# A nanobody against a bacterial response regulatory domain

## The starting interface

The target was a bacterial response regulatory domain-containing protein, possibly a single domain of it, and the binder was a nanobody (VHH).

Target sequence: MARILVIDDDIQICEMLSQMLQKEGFEVAYAENGIKAGRIYRAIFVDLVITDIIMPDKEGLETIVELRRDFPDIKIIAISGGGRVGPEPYLKMAKSMGAMFTFVKPIDRGELVDAIHKALGSEKK

Starting nanobody: QVQLVESGGGSVQAGGSLRLSCAASGSTFSTYTKAWFRQAPGKGREGVAVISRSAYYADAVKGRFTISQDNAKNTLYLQMNSLKPEDTAMYYCAALDSYVDSFRGLNPRLYQYWGQGTQVTVSS

Co-folded model of the target and the binder:
């Protein structure tokens, strides 16, 4: 059973994603920022992180950088609801920094689940 | 920021029951991941039960112990039935201000807030 960590400062988004992913058979944890996410990752190893890149206290890009530095084999999916110029520039940067897939909110369940399986399957080889 | 105080421990004969309480102060912990741990002398802390959206239990207590919470009273409970001498330990309440909804919430390294513990002693 794959373990997923969701990082988003919006608790309603975290709860929605966790319920969606749990119905698909995943174990889910969530944290409101990268610091709390790091505590979880160090304690229980996760197979994949889903992180928002636009967060008020700390940029999601900084979170991706710190996770990749501390855990080089970590798998990351980045999401964004947008910003002043829309989500596209931030998602491009996230991908260049090591996110395997990127999504614009609102997120389609089937597309996210497919991306998770691709991320988990491709890394095992 | 949150402070946890356990109560309800004591001595009981095997087969008996106890109910542990963990009162939180300083902050509301209704959305926290909350757990009970126990530690016998000379051993590490082991997870007993964790609750977030769902409840998860260590195999050794499954079917005998029930974790629950009362958000209005900011209190976590552990109902312990059919107690065995092996259940003798110091029991600790723990909390995490993040969400872990799986048996992996039984890992003590996750938790940032801890109570001082309440002793449970089960005699033959």
């Amino acid at each position: 059973m794959a373990r997923i960590l969701v990082i988003d400062d919006d608790i309603q988004i975290c709860e929605m994603l966790s319920q969606m992913l749990q119905k698909e058979g995943f174990e889910v944890a969530y944290a409101e920022n990268g610091i709390k996410a790091g505590r979880i990752y160090r304690a229980i190893f996760v197979d994949l992180v889903i992180t928002d890149i636009i967060m008020p206290d700390k940029e999601g890009l900084e979170t991706i950088v710190e996770l990749r530095r501390d855990f080089p084999d970590i798998k990351i999916i980045a999401i964004s609801g947008g910003g002043r110029v829309g989500p596209e520039p931030y998602l491009k940067m996230a991908k260049s920094m090591g996110a395997m897939f990127t999504f614009v909110k609102p997120i389609d369940r089937g597309e996210l689940v497919d991306a998770i399986h691709k991320a988990l399957g491709s890394e095992k080889k | 920021q949150v402070q946890l105080v356990e109560s309800g421990g004591g001595s009981v004969q095997a087969g008996g029951s106890l109910r542990l309480s963990c009162a939180a102060s300083g902050s509301t912990f209704s959305t926290y991941t909350k757990a009970w741990f126990r530690q016998a002398p000379g051993k590490g802390r082991e997870g007993v039960a964790v609750i977030s959206r769902s409840a998860y239990y260590a195999d050794a207590v499954k079917g005998r112990f029930t974790i629950s919470q009362d958000n209005a009273k900011n209190t976590l409970y552990l109902q312990m039935n059919s107690l065995k001498p092996e259940d003798t330990a110091m029991y600790y309440c723990a909390a995490l201000d993040s969400y872990v909804d799986s048996f992996r919430g039984l890992n003590p390294r996750l938790y940032q807030y801890w109570g001082q513990g309440t002793q449970v002693t089960v005699s033959s």

Structures and outcomes were all computed, and no effect on binding was measured. Residues are numbered sequentially along each chain rather than by an antibody scheme, and substitutions are always in the binder.

The nanobody sat on target strands and helices mainly through CDR3. Along the strands, binder Y99 and D101 made backbone hydrogen bonds with target Y30 and V28, S102 rested on target E27, and R104 formed a salt bridge with E27 while lying against target R3 and I44. On the helical side, binder D97 paired with target K36, L110 covered target I40, A43 and I44, and N107 bonded to the A43 backbone. From CDR2, binder R53 touched target Q19 and, like D101, hydrogen-bonded to target Q22. This design served as the initial lead.

## CDR3 along the strand and helix

The first mutant combined D to A at position 97 with F to L at position 103, and its predicted hold on the target was far looser than the current lead's. It could not be placed reliably on the target. Binder F103 had made no lasting contact, so the likelier cause was that alanine cannot keep the salt bridge to target K36.

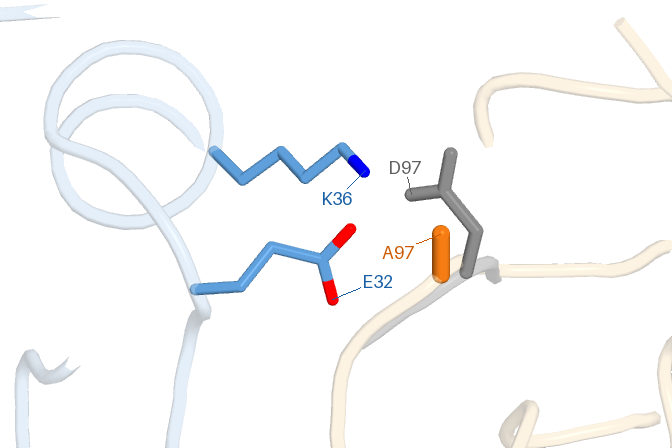
D to A at position 97 near target E32 and K36, with the old side chain gray, the new one orange and target residues blue. In every panel, a dashed line is a polar contact in that particular model; some don't hold up in repeat predictions, and the text doesn't count them.

Together, R to D at position 53, L to F at 96, Y to M at 99 and D to F at 101 appeared highly detrimental to predicted binding. No dependable complex emerged. The set removed the ring lying on target Y30 and both side chains bonded to target Q22, so no one substitution could be blamed.

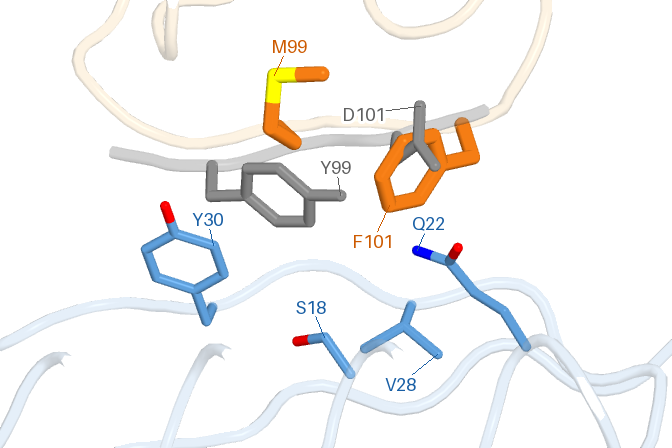
D to F at position 101 and Y to M at 99, with target S18, Q22, V28 and Y30.

The binder with D to E at position 97 and L to I at 110 was predicted to underperform the current lead. Its placement was uncertain, though both substitutions were conservative. Glutamate keeps the charge but reaches farther, and isoleucine branches nearer the backbone, so the fit to target K36 or to I40, A43 and I44 may have depended on shape.

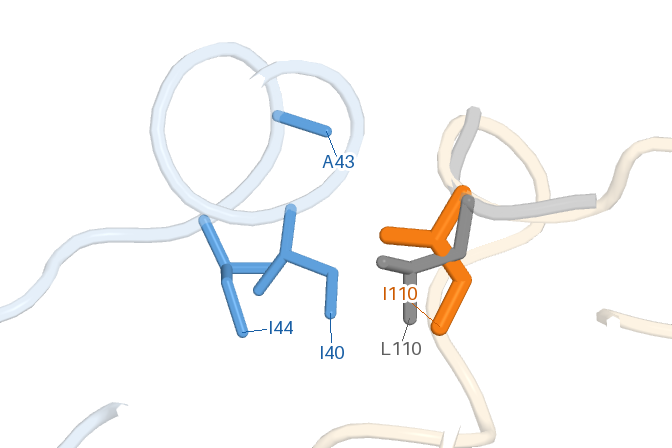
L to I at position 110, with target I40, A43 and I44.

Y to R at position 99 was flagged for a large predicted affinity loss. This substitution alone left the binding mode unresolved. Arginine can still offer a backbone hydrogen bond to target Y30, which suggested that the tyrosine side chain mattered, perhaps as a flat surface holding the loop against the strand.

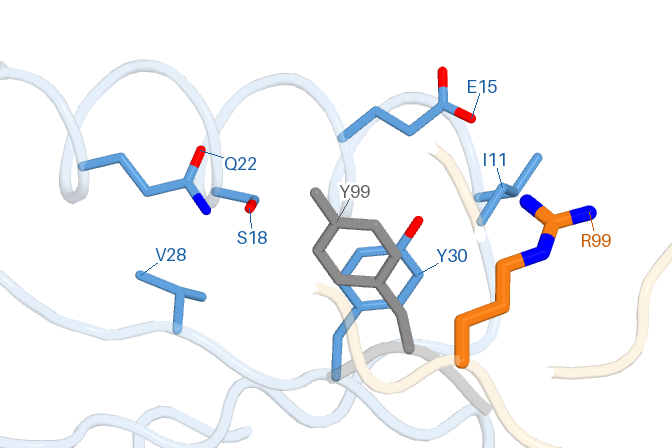
Y to R at position 99, with target I11, E15, S18, Q22, V28 and Y30.

## The helix end and the CDR2 contact

With F to R at position 103 and N to I at 107, the modelled hold was firmer than the current lead's. Binder 107 traded its hydrogen bond to the target A43 backbone for contact with target I44, a natural partner for a nonpolar side chain. Binder R109 gained a hydrogen bond to the target R42 backbone, while R103, like the phenylalanine, had no lasting partner. The two substitutions were not separated, and both were carried forward in the new lead.

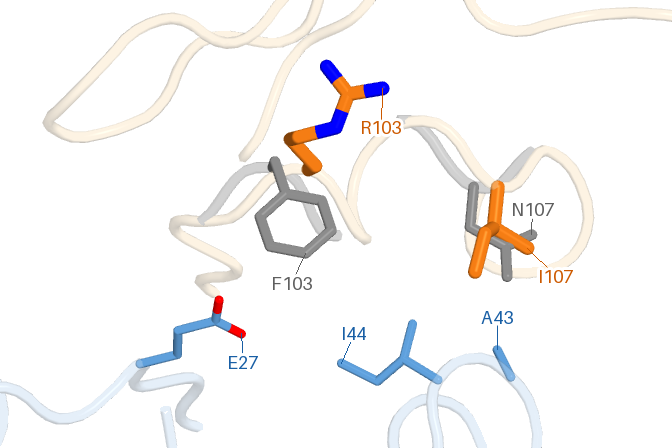
N to I at position 107 and F to R at 103, with target E27, A43 and I44.

R to I at position 53 with L to R at 110 looked strongly detrimental to computed binding. The mutant had no well-defined position on the target. Isoleucine could not hydrogen-bond to target Q22, and arginine brought a charge to the nonpolar patch of target I40, A43 and I44, plausibly a costly mismatch.

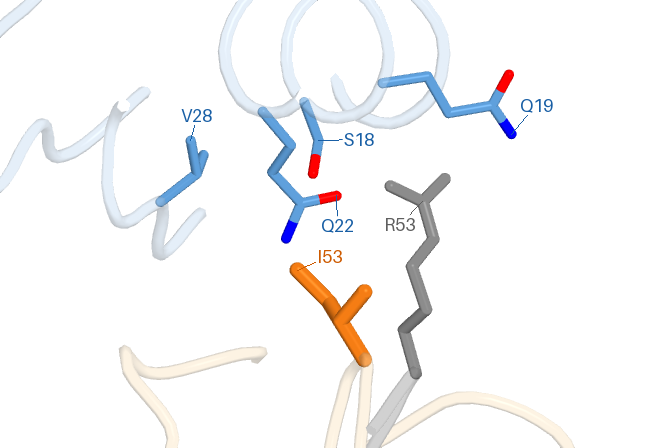
R to I at position 53, laid onto the earlier design's pose, with target S18, Q19, Q22 and V28.

The binder with L to W at position 96, Y to G at 99, D to L at 101 and L to Y at 110 was expected to fall far short of the current lead. Its docking was unreliable. Glycine left no side chain for target Y30, leucine had no polar group for target Q22, and the larger rings at 96 and 110 may have crowded the helix.

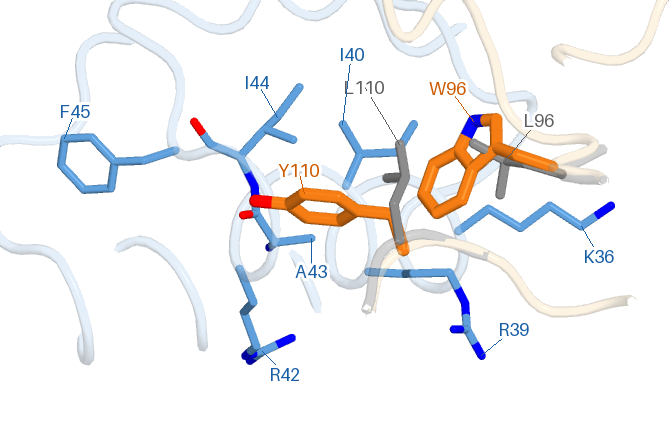
L to Y at position 110 and L to W at 96, laid onto the earlier design's pose, with target K36, R39, I40, R42, A43, I44 and F45.

## Around target Y30, A31 and K36

R to G at position 53, S to T at 98, Y to N at 99 and Y to F at 111 were jointly flagged for a steep drop in predicted affinity. No trustworthy arrangement was found. Binder S98 had only grazed target Y30, A31, K36 and I40, and Y111 had only brushed target R39, so losing the ring at 99 was a leading suspect.

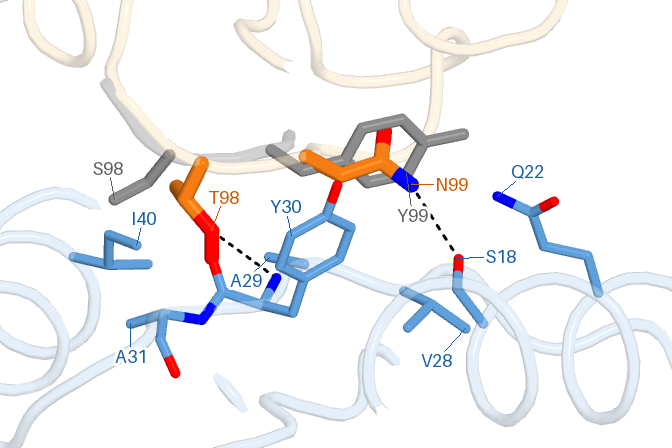
S to T at position 98 and Y to N at 99, with target S18, Q22, V28, A29, Y30, A31 and I40.

With R to I at position 53, S to E at 98, S to L at 102 and R to K at 109, the predicted hold was much looser than the current lead's. The complex was poorly defined. Both serines gave way to larger residues, one near target A31 and one against target E27. Lysine may also have been unable to reproduce binder R109's hydrogen bonds to the target R42 and A43 backbone.

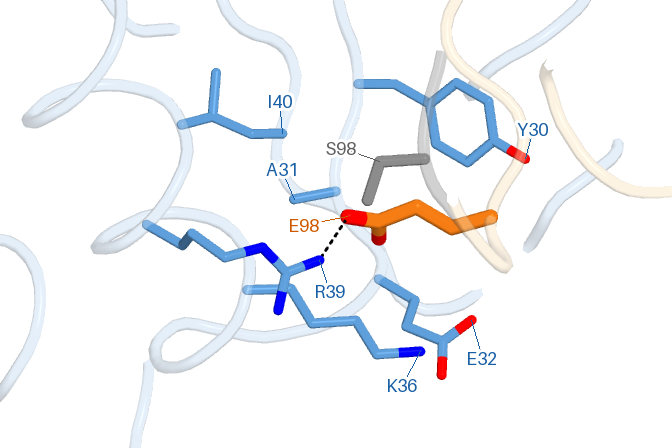
S to E at position 98, with target Y30, A31, E32, K36, R39 and I40.

R to V at position 53 with Y to L at 99 appeared very damaging to modelled binding. The mutant found no convincing seat. Valine gave up the bond to target Q22, and leucine, though hydrophobic, lacks the flat face that tyrosine had offered target Y30.

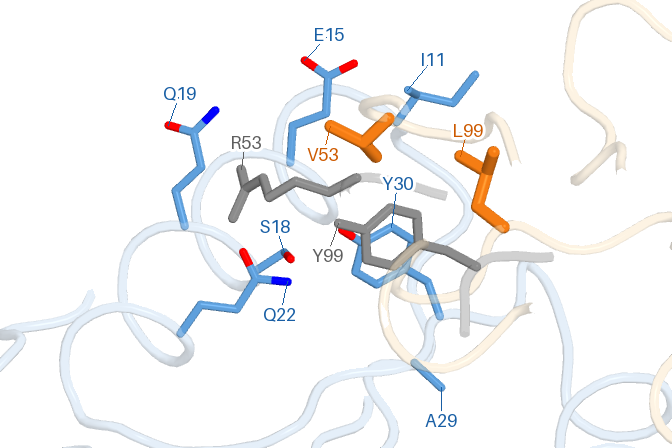
Y to L at position 99 and R to V at 53, with target I11, E15, S18, Q19, Q22, A29 and Y30.

The binder with D to L at position 97 and S to D at 98 was predicted to trail the current lead badly. Its orientation remained unsettled. Moving the acid one place along evidently did not substitute for the salt bridge to target K36, perhaps because position 98 lay close to nonpolar target A31 and I40.

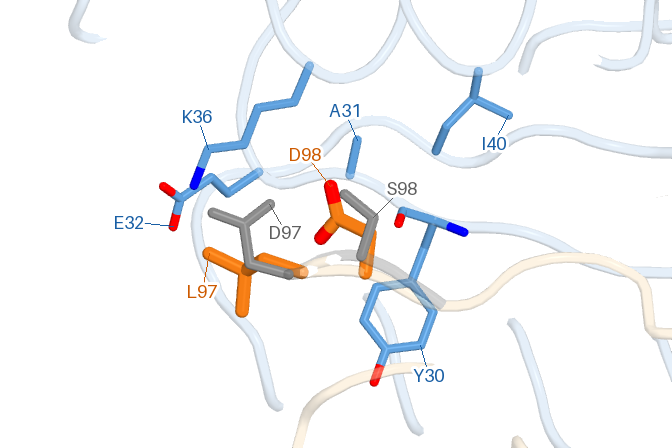
S to D at position 98 and D to L at 97, laid onto the earlier design's pose, with target Y30, A31, E32, K36 and I40.

R to G at position 53, S to A at 98, D to N at 101 and Q to E at 112 were together flagged for a predicted affinity gain. Binder A98 settled against target A31, a small nonpolar match, and E112 kept the contact with target R39 while adding a complementary charge. N101 retained the hydrogen bond to target Q22 but not the backbone bond to V28, and D97 now lay near the like-charged target E32. G53 had no lasting contact, so the arginine was dispensable here and probably did not explain the earlier losses by itself. All four substitutions entered the new lead, with the credit unassigned.

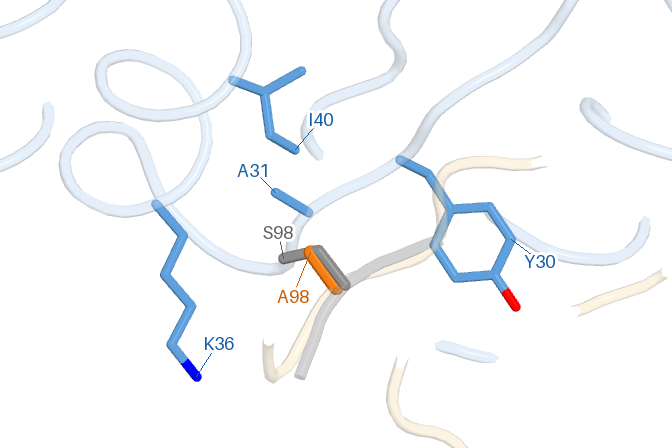
S to A at position 98, with target Y30, A31, K36 and I40.

## The strand edge and its flanking contacts

With R to W at position 104, the computed hold was looser than the current lead's. Tryptophan removed a positive charge beside target R3, still touched that residue and hydrogen-bonded to target E27. However, it lost the contact with target I44, and binder Y99 and N101 both lost hydrogen bonds to target Q22. The rigid ring may have shifted the loop.

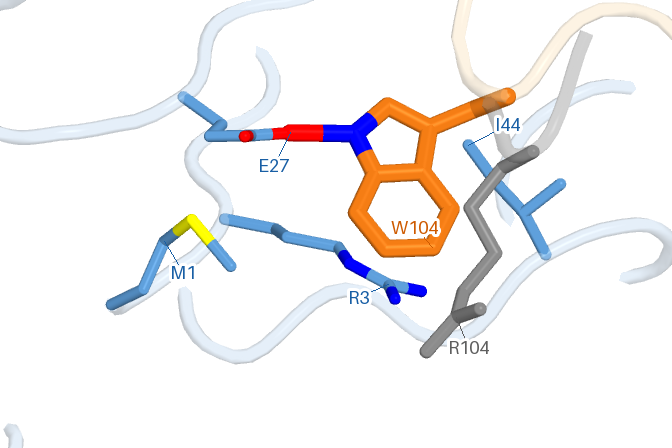
R to W at position 104, with target M1, R3, E27 and I44.

L to Q at position 96, D to N at 97, Y to R at 99 and S to Y at 102 appeared severely detrimental to predicted binding. No reliable complex formed in the model. The set neutralized the partner of target K36, replaced the serine bonded to target E27 and included the arginine at 99 that had already been costly alone.

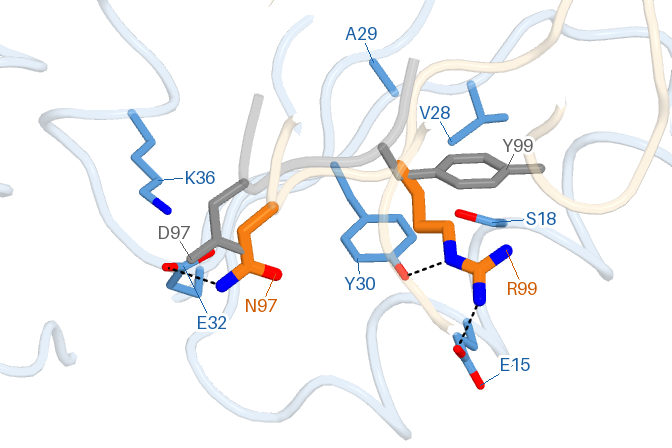
Y to R at position 99 and D to N at 97, with target E15, S18, V28, A29, Y30, E32 and K36.

The binder with Y to N at position 99 and I to H at 107 was expected to underperform the current lead by a wide margin. Its placement was doubtful. Binder I107 by then only skimmed target A43 and I44, whereas Y99 lay on target Y30 and reached Q22, making the short asparagine the likelier cause.

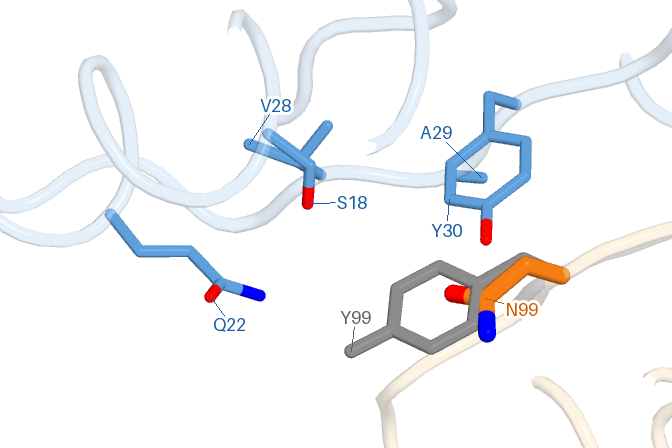
Y to N at position 99, with target S18, Q22, V28, A29 and Y30.

L to Q at position 96 with Y to N at 99 drew a flag for a large predicted affinity loss. Again the binding mode was unclear. Binder L96 had been marginal to target R39 and I40, which pointed once more to the missing ring, although leucine might also have supported the loop.

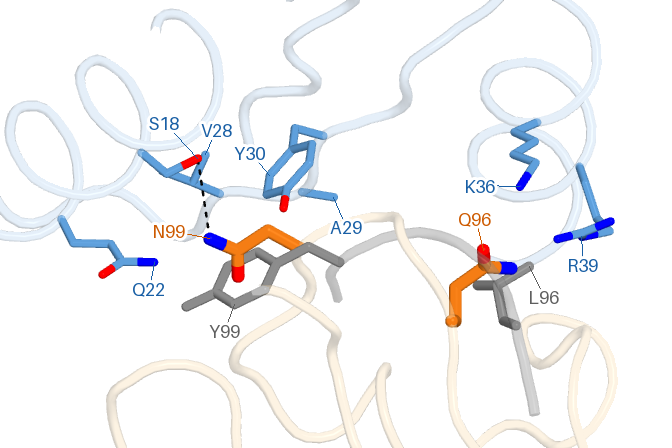
Y to N at position 99 and L to Q at 96, with target S18, Q22, V28, A29, Y30, K36 and R39.

With S to P at position 102, the predicted hold was far firmer than the current lead's. Proline gave up the hydrogen bond to target E27 and made no lasting contact itself. Binder Y99 and N101 lost their bonds to target Q22, but Y99 and V100 now lay against target A29, and N101 against E27. Proline restricts the backbone and may have favored a loop shape that fitted the strand, which leucine and tyrosine would not have enforced. The substitution was kept.

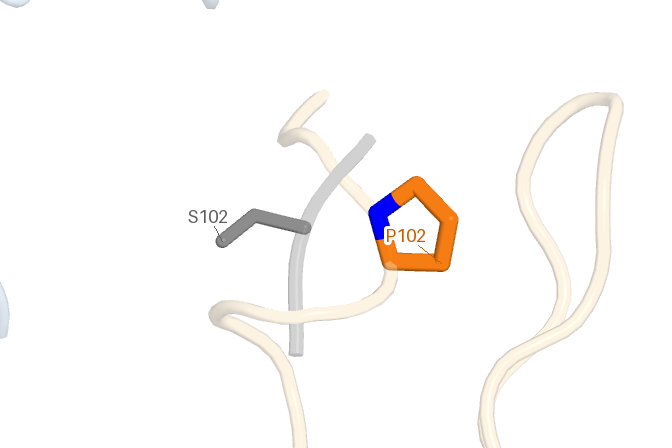
S to P at position 102, with the old binder laid onto the new pose and no target residue close enough to draw.

## The final interface

That mutant was the best design overall, with a confidently modelled interface and far better predicted binding than the start. It carried G53, A98, N101, P102, R103, I107 and E112.

Final nanobody: QVQLVESGGGSVQAGGSLRLSCAASGSTFSTYTKAWFRQAPGKGREGVAVISGSAYYADAVKGRFTISQDNAKNTLYLQMNSLKPEDTAMYYCAALDAYVNPRRGLIPRLYEYWGQGTQVTVSS

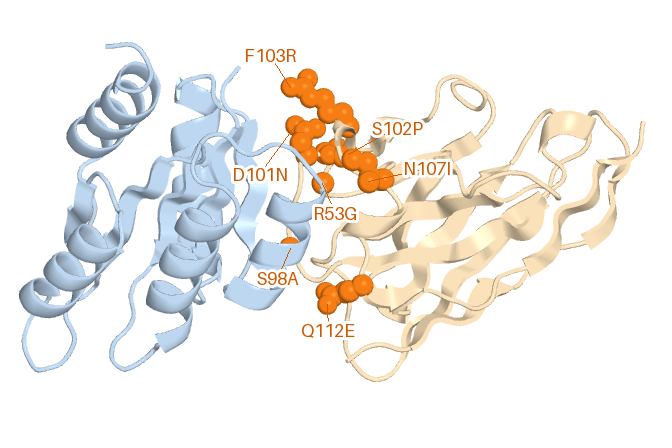
The whole final complex, with the target pale blue, the binder pale orange and side chains that differ from the start as orange spheres.

The predictions favored a CDR3 spanning the target's strand and adjacent helix. At the strand, they favored tyrosine at binder 99, lying over target V28, A29 and Y30 and backbone-bonded to Y30. Around it sat a small A98 against target A31, a nonpolar V100 against A29 and I40, a polar N101 against E27, and proline at 102. At the helix, binder L110 covered target I40 and A43, R109 touched A43, and binder residues 109 to 111 made backbone hydrogen bonds with target R39.

Complementary charges framed these contacts: acids at binder 97 and 112 for target K36, and arginines at 103 and 104 for target E27. The preferred design tolerated like charges near target E32 and R3, and did without the original CDR2 contact and the bonds to target Q22.

The predictions argued most clearly against replacing binder Y99, though no other aromatic residue was tried, and they also disfavored tryptophan at 104. Replacing L96, D97 or L110, or putting anything larger than serine at 98, always accompanied a predicted loss, but only in combinations, so those cautions were less certain.